A glutamate in a loop of the target, a bacterial cupin type-2 domain-containing protein, marked the site approached by the nanobody described here. Two more glutamates and a tyrosine lay on nearby strands. Every structure and binding outcome below was predicted by computation, and none was measured.

Target sequence: MPQYFIDPKTLPSKEIAPGTQIRVAYGDKIMLSFVEIQPGSLVPMHSHPHEQGGVCLEGSFEFTIGGETRIVRKGEGWMIPGGVVHSARGLDGEAYVLDIFYPHREEYK

Starting nanobody: QLQLVESGGGLVQAGGSMRLSCAASRNIISYVVGWHRQAPGKQRELVAKIFGTDTDYADSVKGRFTISRDNTKNTVYLQMNSLKVEDTAVYYCAASFKLGPKEYWGQGTQVTVSS

A model of the two together, with the target as the first chain:
């Protein structure tokens, strides 16, 4: 039976950088990644072929996308075309973020 | 990475008072912080919680227990008055970052109420 509803509390947590953890759910095409960013955590500059959109659900963090740096706050979002370099950095508090990938990322499972 | 350390437990006679402290390793202003307890042979239960100025209490402790916080010390308190033998338990401090799925737990502090 397919599961239509997602409770992130039930998803396994995986650390992708010191202080940043993800919990993922995906279908045939897209992936939802619920990201917890600890204060001061750095997700280093990287890129991937997947298009990445998202929104900050709680707190704030620093996002560098294609050379442009912004503090992203609750309710604000992004859209990163495939291949564009980006990095994320935690600030003084925690941040909770939803990333959406198309196509879903095999390396995240 | 948020760490919580409880203190203030010990032995107290029924009718007495005791104050528990939960010291956090960083600012907890954006966290829901609560006290839970687990008595011998029982399930862990929420006793009290606080977020900002909003507080909530289990029915079994209303009027006897008061949760409060001092943001300048990153500390949450549980003032326990009119203690009963059935309040005997290990008391745990717990915190969650609002909508976030992760819960942070302290190691617990024993409260023993003797008759």

Numbering is sequential along each chain, without an antibody scheme. In the starting model, that glutamate, target Glu94, met binder Arg26 and Tyr31 of CDR1 and Phe97 and Tyr104 of CDR3. All mutations were in the binder, and each variant was built on and compared with the best design so far.

The first variant combined Phe97Arg and Tyr104Phe. Phe97 had rested against target Glu58, Glu94, Ala95 and Tyr96, while Tyr104 had hydrogen-bonded to target Gln38 and Glu94. The pair was computed to be strongly unfavorable, and no reliable complex emerged. Loss of either the ring at 97 or the hydroxyl at 104 could have been responsible.

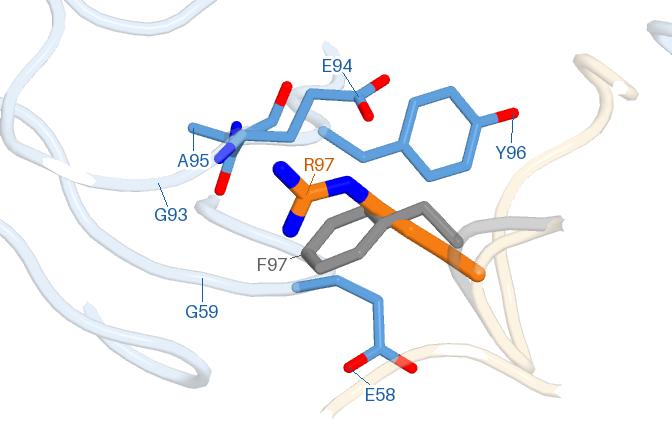
Phe97Arg overlaid on the earlier pose, with the old side chain gray, the new one orange and target residues, including Glu58 and Glu94, blue. Dashes in these pictures mark polar contacts in a single prediction; the text goes by what most predictions agree on, which may be fewer bonds.

Leu99Asn and Lys102Arg replaced a leucine lying against target Glu58 and Tyr96 and a lysine with a backbone hydrogen bond to target Glu36. Computed to be favorable, this variant became the best design so far. Asn99 hydrogen-bonded to Glu58, while Arg102 formed a salt bridge with Glu36 and a hydrogen bond to target Gln21. These polar contacts may have outweighed the nearby positive charge of target Arg23.

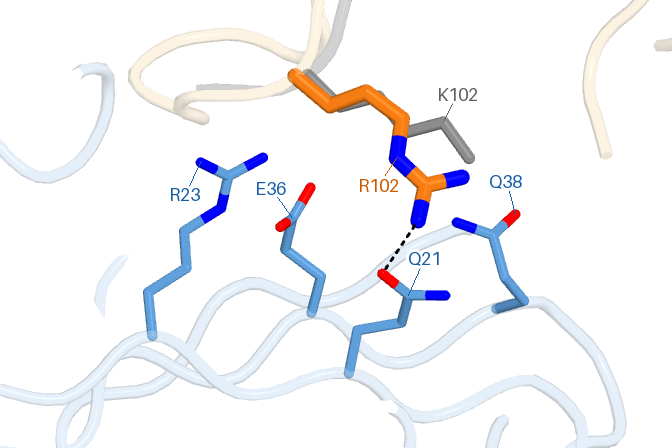
Lys102Arg beside target Gln21, Arg23 and Glu36.

Lys98Tyr altered a residue touching target Glu58, and Arg102Asn removed the arginine that reached target Gln21 and Glu36. The computed effect was highly unfavorable, leaving the binder's position uncertain. Giving up two positive charges beside an acidic surface was a plausible cause.

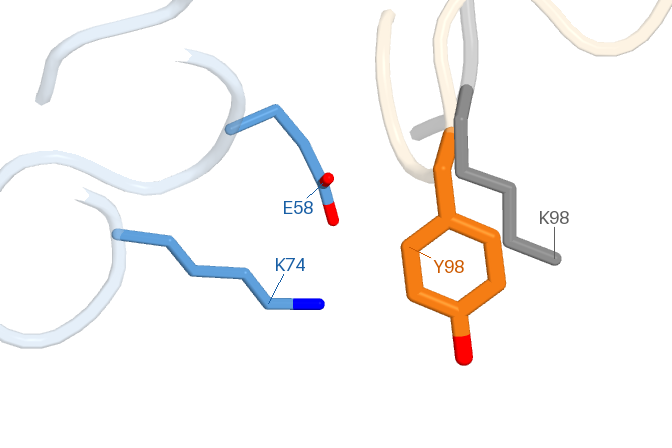
Lys98Tyr near target Glu58 and Lys74.

Lys98Gln changed the same neighbor of target Glu58, together with Pro101Tyr, at a proline nestled among target Pro8, Lys9, Arg23, Glu36 and Tyr96. This combination was computed to be very unfavorable. No dependable placement was found, perhaps because tyrosine was too large for the proline's niche, although the lost charge could also have mattered.

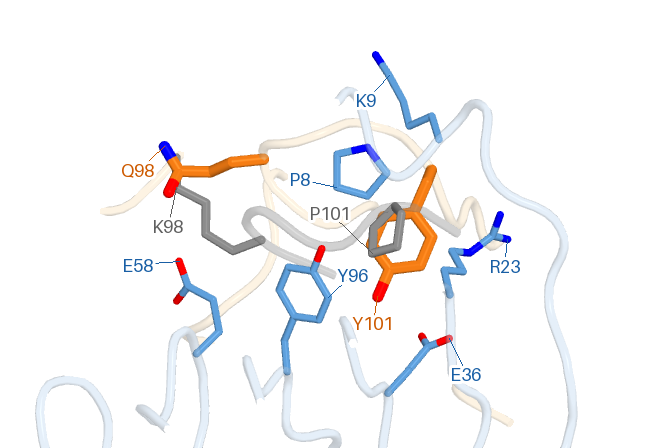
Pro101Tyr and Lys98Gln with target Pro8, Lys9, Arg23, Glu36, Glu58 and Tyr96.

Tyr31Phe removed a hydrogen bond donor to target Glu94, while Phe97His exchanged the ring lying on target Glu58 and Glu94 through Tyr96. Together they were computed to be strongly unfavorable, with no convincing bound arrangement. Aromatic character alone was apparently insufficient at one or both positions.

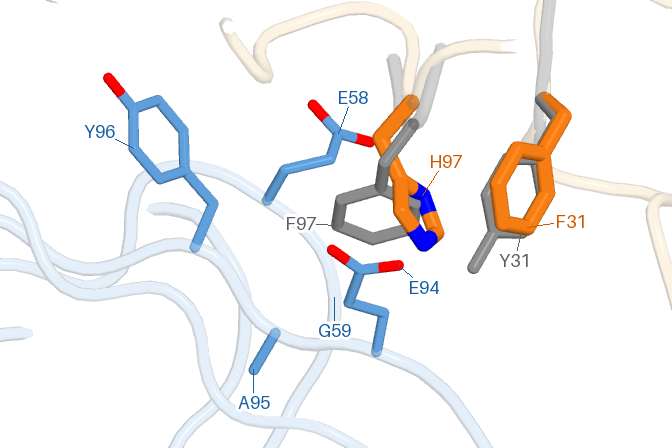
Phe97His and Tyr31Phe overlaid on the earlier pose, near target Glu58, Glu94 and Tyr96.

Asn99Lys and Gly100Val replaced the asparagine bonded to target Glu58 and a glycine that only grazed target Tyr96. The variant was computed to be unfavorable. Lys99 found no lasting partner, Val100 lay against target Glu36 and Tyr96, and binder Lys98 gained a salt bridge to Glu58. However, binder Phe97 lost target Ala95 and Tyr96, and binder Pro101 lost Glu36, suggesting that the branched valine displaced its neighbors.

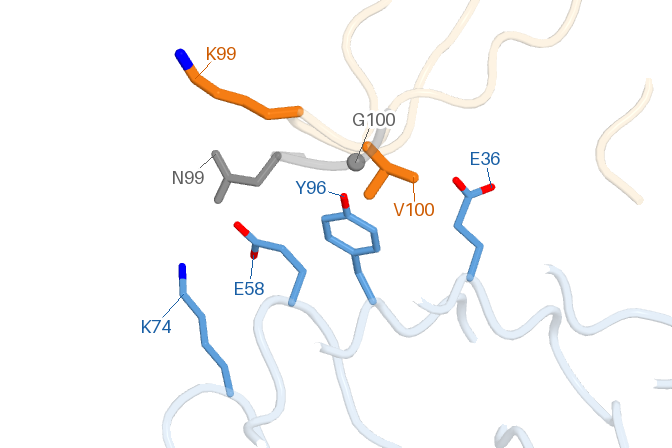
Gly100Val and Asn99Lys beside target Glu36, Glu58 and Tyr96.

Arg26Lys was paired with Asn99Asp. Arg26 had formed a salt bridge with target Glu94, hydrogen-bonded to target Gln38 and touched target Pro39, while Asn99 had bonded to target Glu58. The computed outcome was unfavorable. Lys26 merely brushed Pro39, and Asp99 touched target Tyr96 but brought its negative charge close to Glu58. Both shorter reach and repulsion probably contributed.

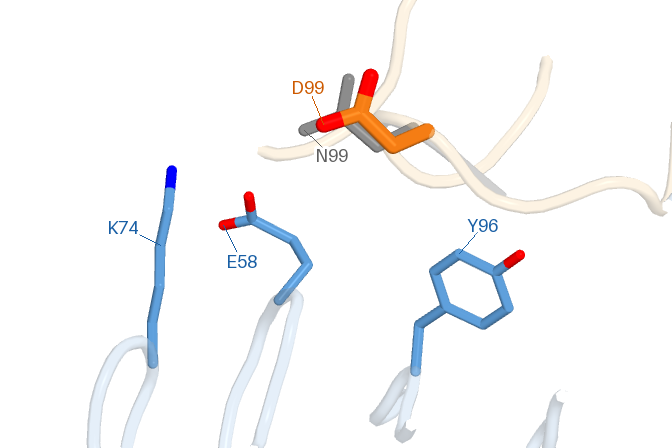
Asn99Asp near target Glu58, Lys74 and Tyr96.

Tyr31Lys and Pro101Arg put positive charges in place of a tyrosine bonded to target Glu94 and the proline beside target Lys9, Arg23 and Glu36. They were computed to be highly unfavorable, and the complex could not be modelled with confidence. Arginine may have been crowded or repelled by its basic neighbors, and lysine may have failed to reproduce the tyrosine's bond.

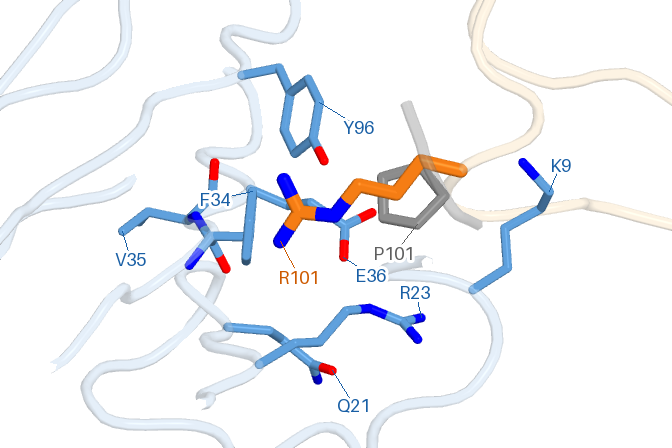
Pro101Arg overlaid on the earlier pose, among target Lys9, Arg23, Glu36 and Tyr96.

In another variant, Tyr31Phe accompanied Arg102Leu, affecting the former residue's bond to target Glu94 and the latter's to target Gln21 and Glu36. The result was computed to be very unfavorable. No trustworthy pose remained, possibly because neither new side chain could form hydrogen bonds.

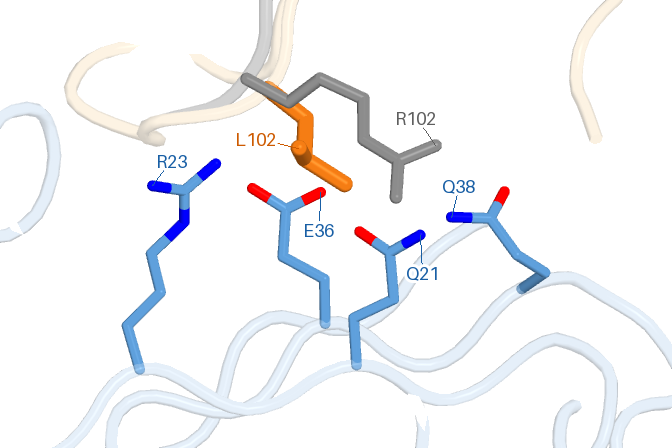
Arg102Leu with target Gln21, Arg23 and Glu36.

Phe97Asn and Pro101Tyr changed the ring over target Glu58 and Ala95 and the proline against target Pro8 and Lys9, both of which also touched target Tyr96. A strongly unfavorable effect was computed, without a well-defined complex. Shrinking one packing residue while enlarging the other probably spoiled the fit of CDR3.

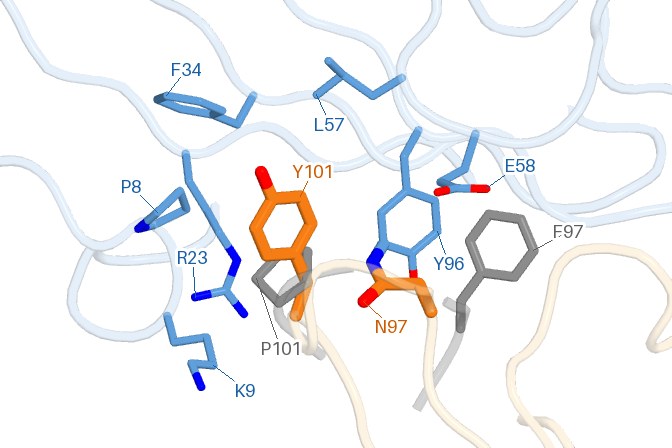
Pro101Tyr and Phe97Asn near target Pro8, Lys9, Arg23, Glu58 and Tyr96.

Asn99His and Arg102His replaced the partners of target Glu58 and of target Gln21 and Glu36, respectively. This pair was computed to be unfavorable. His99 kept the Glu58 hydrogen bond and added packing there and on target Tyr96, whereas His102 made only a backbone bond to Glu36. The added packing apparently did not compensate for exchanging arginine for a mostly neutral residue.

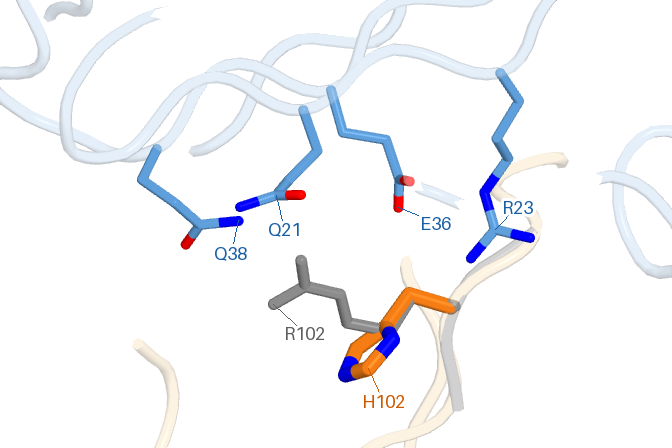
Arg102His beside target Gln21, Arg23 and Glu36.

Phe97Leu and Asn99Tyr exchanged the ring spanning target Glu58 and Glu94 through Tyr96 and the amide bonded to Glu58. The change was computed to be roughly neutral and was not retained. Leu97 preserved the ring's contacts except Tyr96, while Tyr99 only skimmed the target. Leucine thus seemed a workable hydrophobic substitute in this setting.

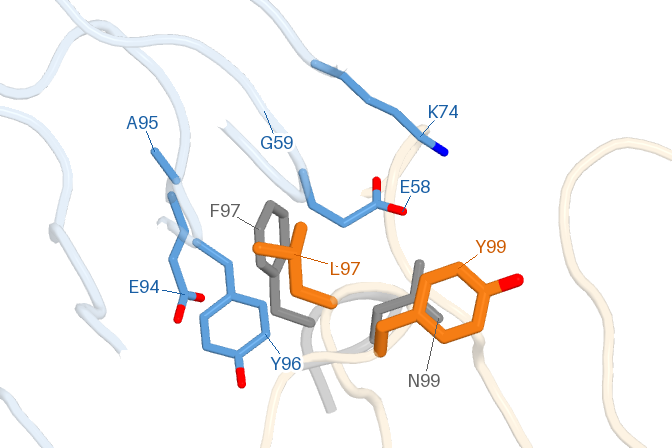
Phe97Leu and Asn99Tyr with target Glu58, Glu94, Ala95 and Tyr96.

Ser30Asp and Gly100Ala altered a serine with no stable target contact and the glycine at the edge of target Tyr96. They were computed to be favorable, and both were carried forward. Ala100 settled against target Glu36 and Tyr96. Binder Tyr31 gained packing on target Glu94 and binder Arg102 a backbone bond to Glu36, although binder Phe97 lost Tyr96. The methyl group plausibly filled a small gap, but an indirect contribution from Asp30, still without a partner, could not be excluded.

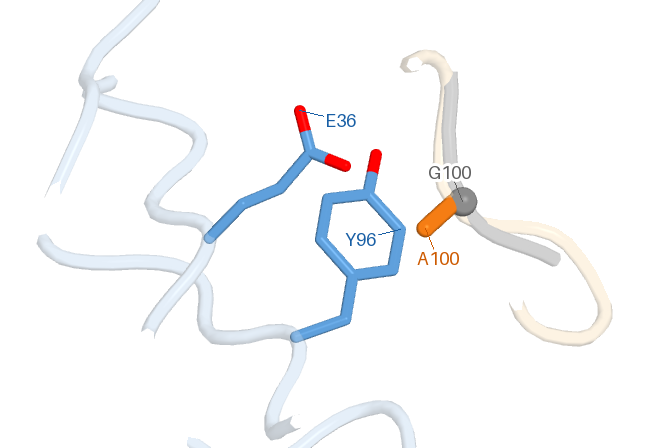
Gly100Ala beside target Glu36 and Tyr96.

Arg26Gln and Tyr31Gln replaced both CDR1 partners of target Glu94. The computed result was highly unfavorable. Gln26 retained only target Pro39, and Gln31 scarcely reached Glu94. Despite some new packing elsewhere, binder Lys98 lost target Glu58, and binder Pro101 and Arg102 lost contacts with target Glu36, suggesting that a loosened CDR1 also unsettled CDR3.

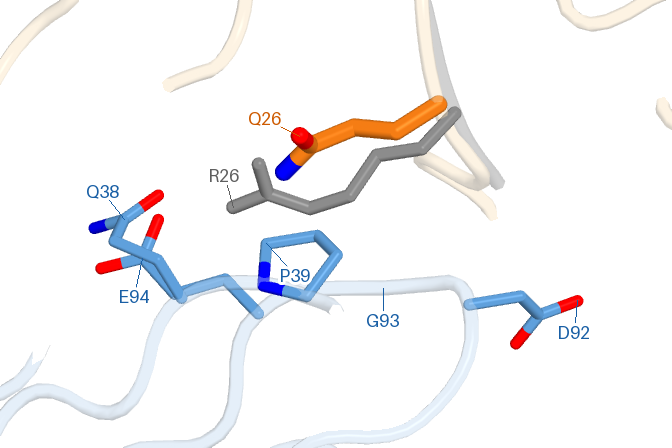
Arg26Gln near target Gln38, Pro39 and Glu94, with the old binder overlaid on the new pose.

Arg26Thr and Arg102Leu removed one arginine contacting target Gln38, Pro39 and Glu94 and another bonded to target Gln21 and Glu36. This variant was computed to be strongly unfavorable. Thr26 made no persistent contact, and Leu102 kept only the backbone bond to Glu36. The shorter, uncharged side chains probably suited this acidic site poorly.

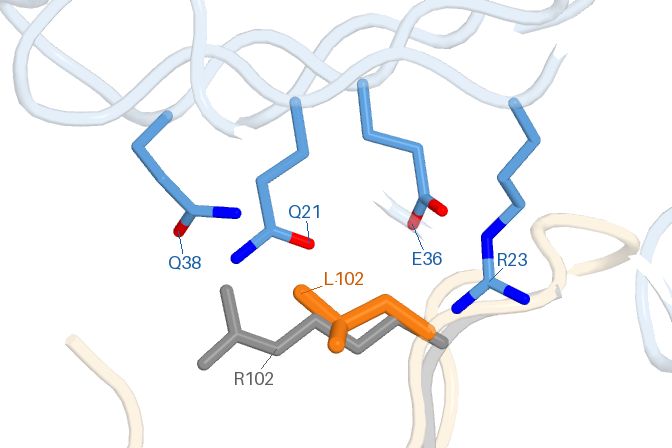
Arg102Leu among target Gln21, Arg23, Glu36 and Gln38.

Asn99Lys and Arg102Lys changed residues hydrogen-bonded to target Glu58 and to target Gln21 and Glu36, respectively. The combination was computed to be favorable and became the best design so far. Lys99 only grazed Glu58 and target Tyr96, and Lys102 retained just the backbone bond to Glu36, so the contacts did not explain the gain. Extra positive charge near the glutamates may have helped, which would point to valine as the liability when Lys99 was tried earlier.

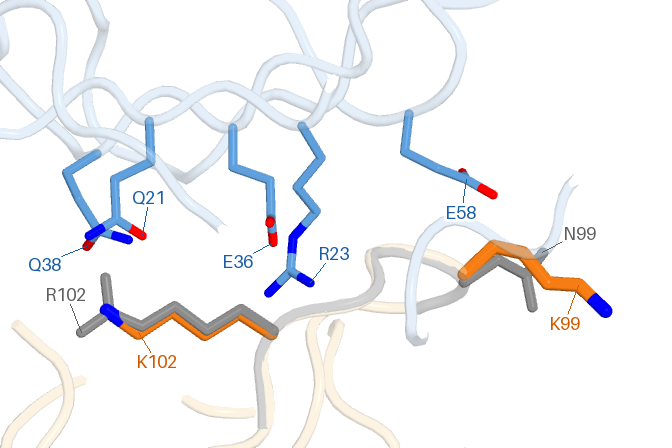
Arg102Lys and Asn99Lys with target Gln21, Glu36 and Glu58.

Tyr31Thr and Tyr104Trp replaced the tyrosines that touched and hydrogen-bonded to target Glu94, the second also bonding to target Gln38. Their computed effect was very unfavorable, and the binder could not be placed reliably. Threonine may have been too short, and tryptophan too differently shaped, to preserve those bonds.

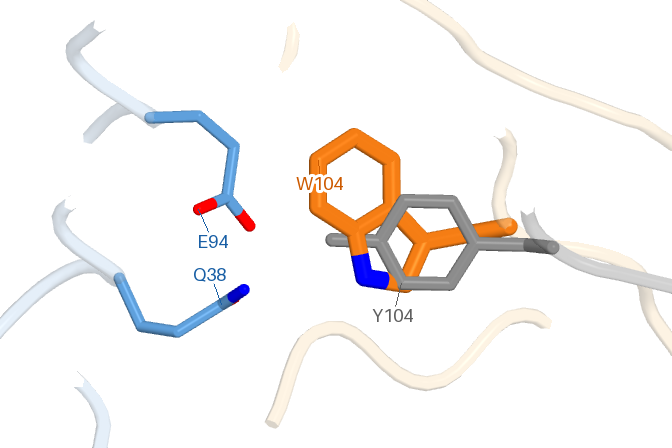
Tyr104Trp beside target Gln38 and Glu94.

Lys98Leu and Ala100His altered the lysine against target Glu58 and the alanine against target Glu36 and Tyr96. The pair was computed to be strongly unfavorable and yielded no credible complex. Histidine may have overfilled a small space, with the loss of charge at 98 a further possible cost.

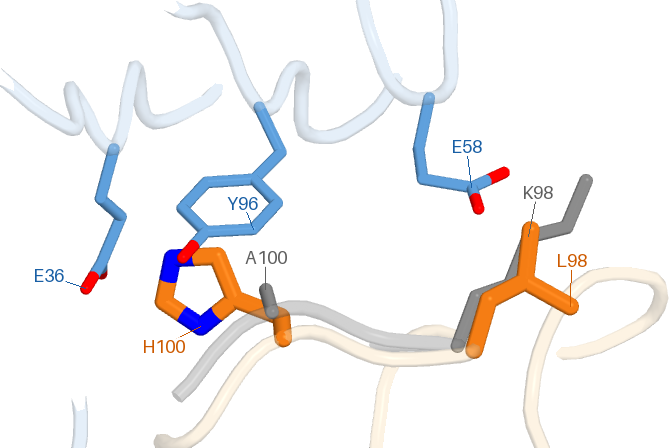
Ala100His and Lys98Leu near target Glu36, Glu58 and Tyr96.

Phe97Leu and Lys99Tyr replaced a ring now lying on target Glu58, Gly59, Glu94 and Ala95 and a lysine with only glancing contacts. The outcome was computed to be unfavorable. Leu97 missed Gly59, while Tyr99 rested on target Tyr96. Binder Arg26 lost its bond to target Gln38, binder Tyr31 and Ala100 lost some packing, and binder Asp30 approached the like-charged Glu58. Because Leu97 with Tyr99 had been tolerated earlier, the cost may have reflected the lost lysine or the changed background.

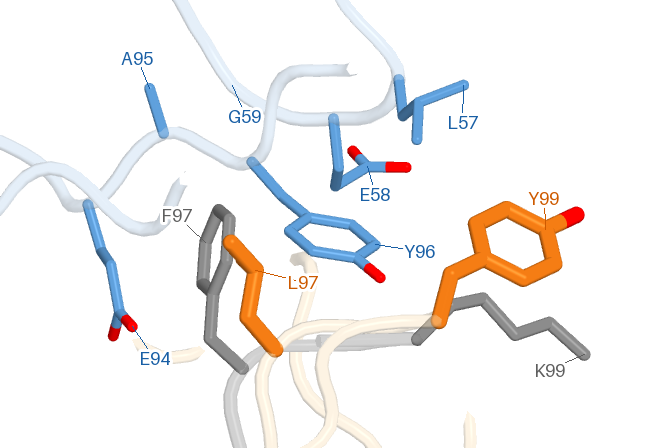
Phe97Leu and Lys99Tyr with target Glu58, Gly59, Glu94, Ala95 and Tyr96.

The best design overall carried Ser30Asp, Leu99Lys and Gly100Ala, with position 102 returned to its original lysine. It was computed to be far more favorable than the start, and its interface was predicted with moderate confidence.

Final nanobody: QLQLVESGGGLVQAGGSMRLSCAASRNIIDYVVGWHRQAPGKQRELVAKIFGTDTDYADSVKGRFTISRDNTKNTVYLQMNSLKVEDTAVYYCAASFKKAPKEYWGQGTQVTVSS

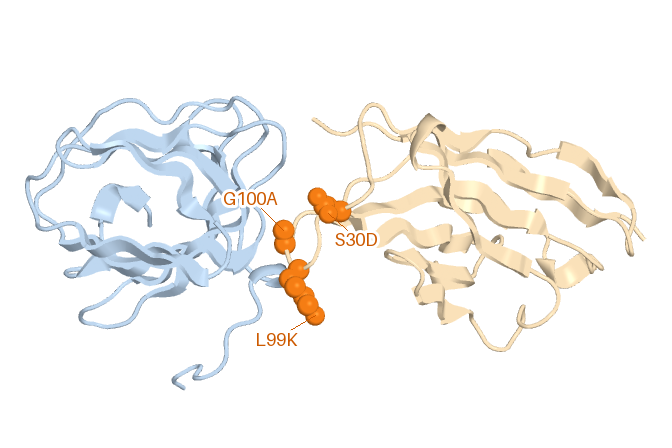
The final complex, with the target pale blue, the binder pale orange and side chains that differ from the start as orange spheres.

Because mutations came in pairs, preferences at single positions remained inferences. The predictions favored surrounding target Glu94 with a long, positive arginine at binder position 26 and hydrogen-bonding tyrosines at 31 and 104, with Arg26 and Tyr104 also engaging target Gln38. In CDR3, they favored a hydrophobic residue at 97, preferably phenylalanine, a small alanine at 100 against target Glu36 and Tyr96, and proline at 101 in the niche by target Pro8, Lys9 and Arg23. Lysines at binder positions 98, 99 and 102 suited the surface around target Glu58 and Glu36. The predictions argued against bulky residues at 100 or 101, polar residues at 97, negative charge beside Glu58, loss of positive charge at 98 or 102, and replacement of the side chains bonded to Glu94.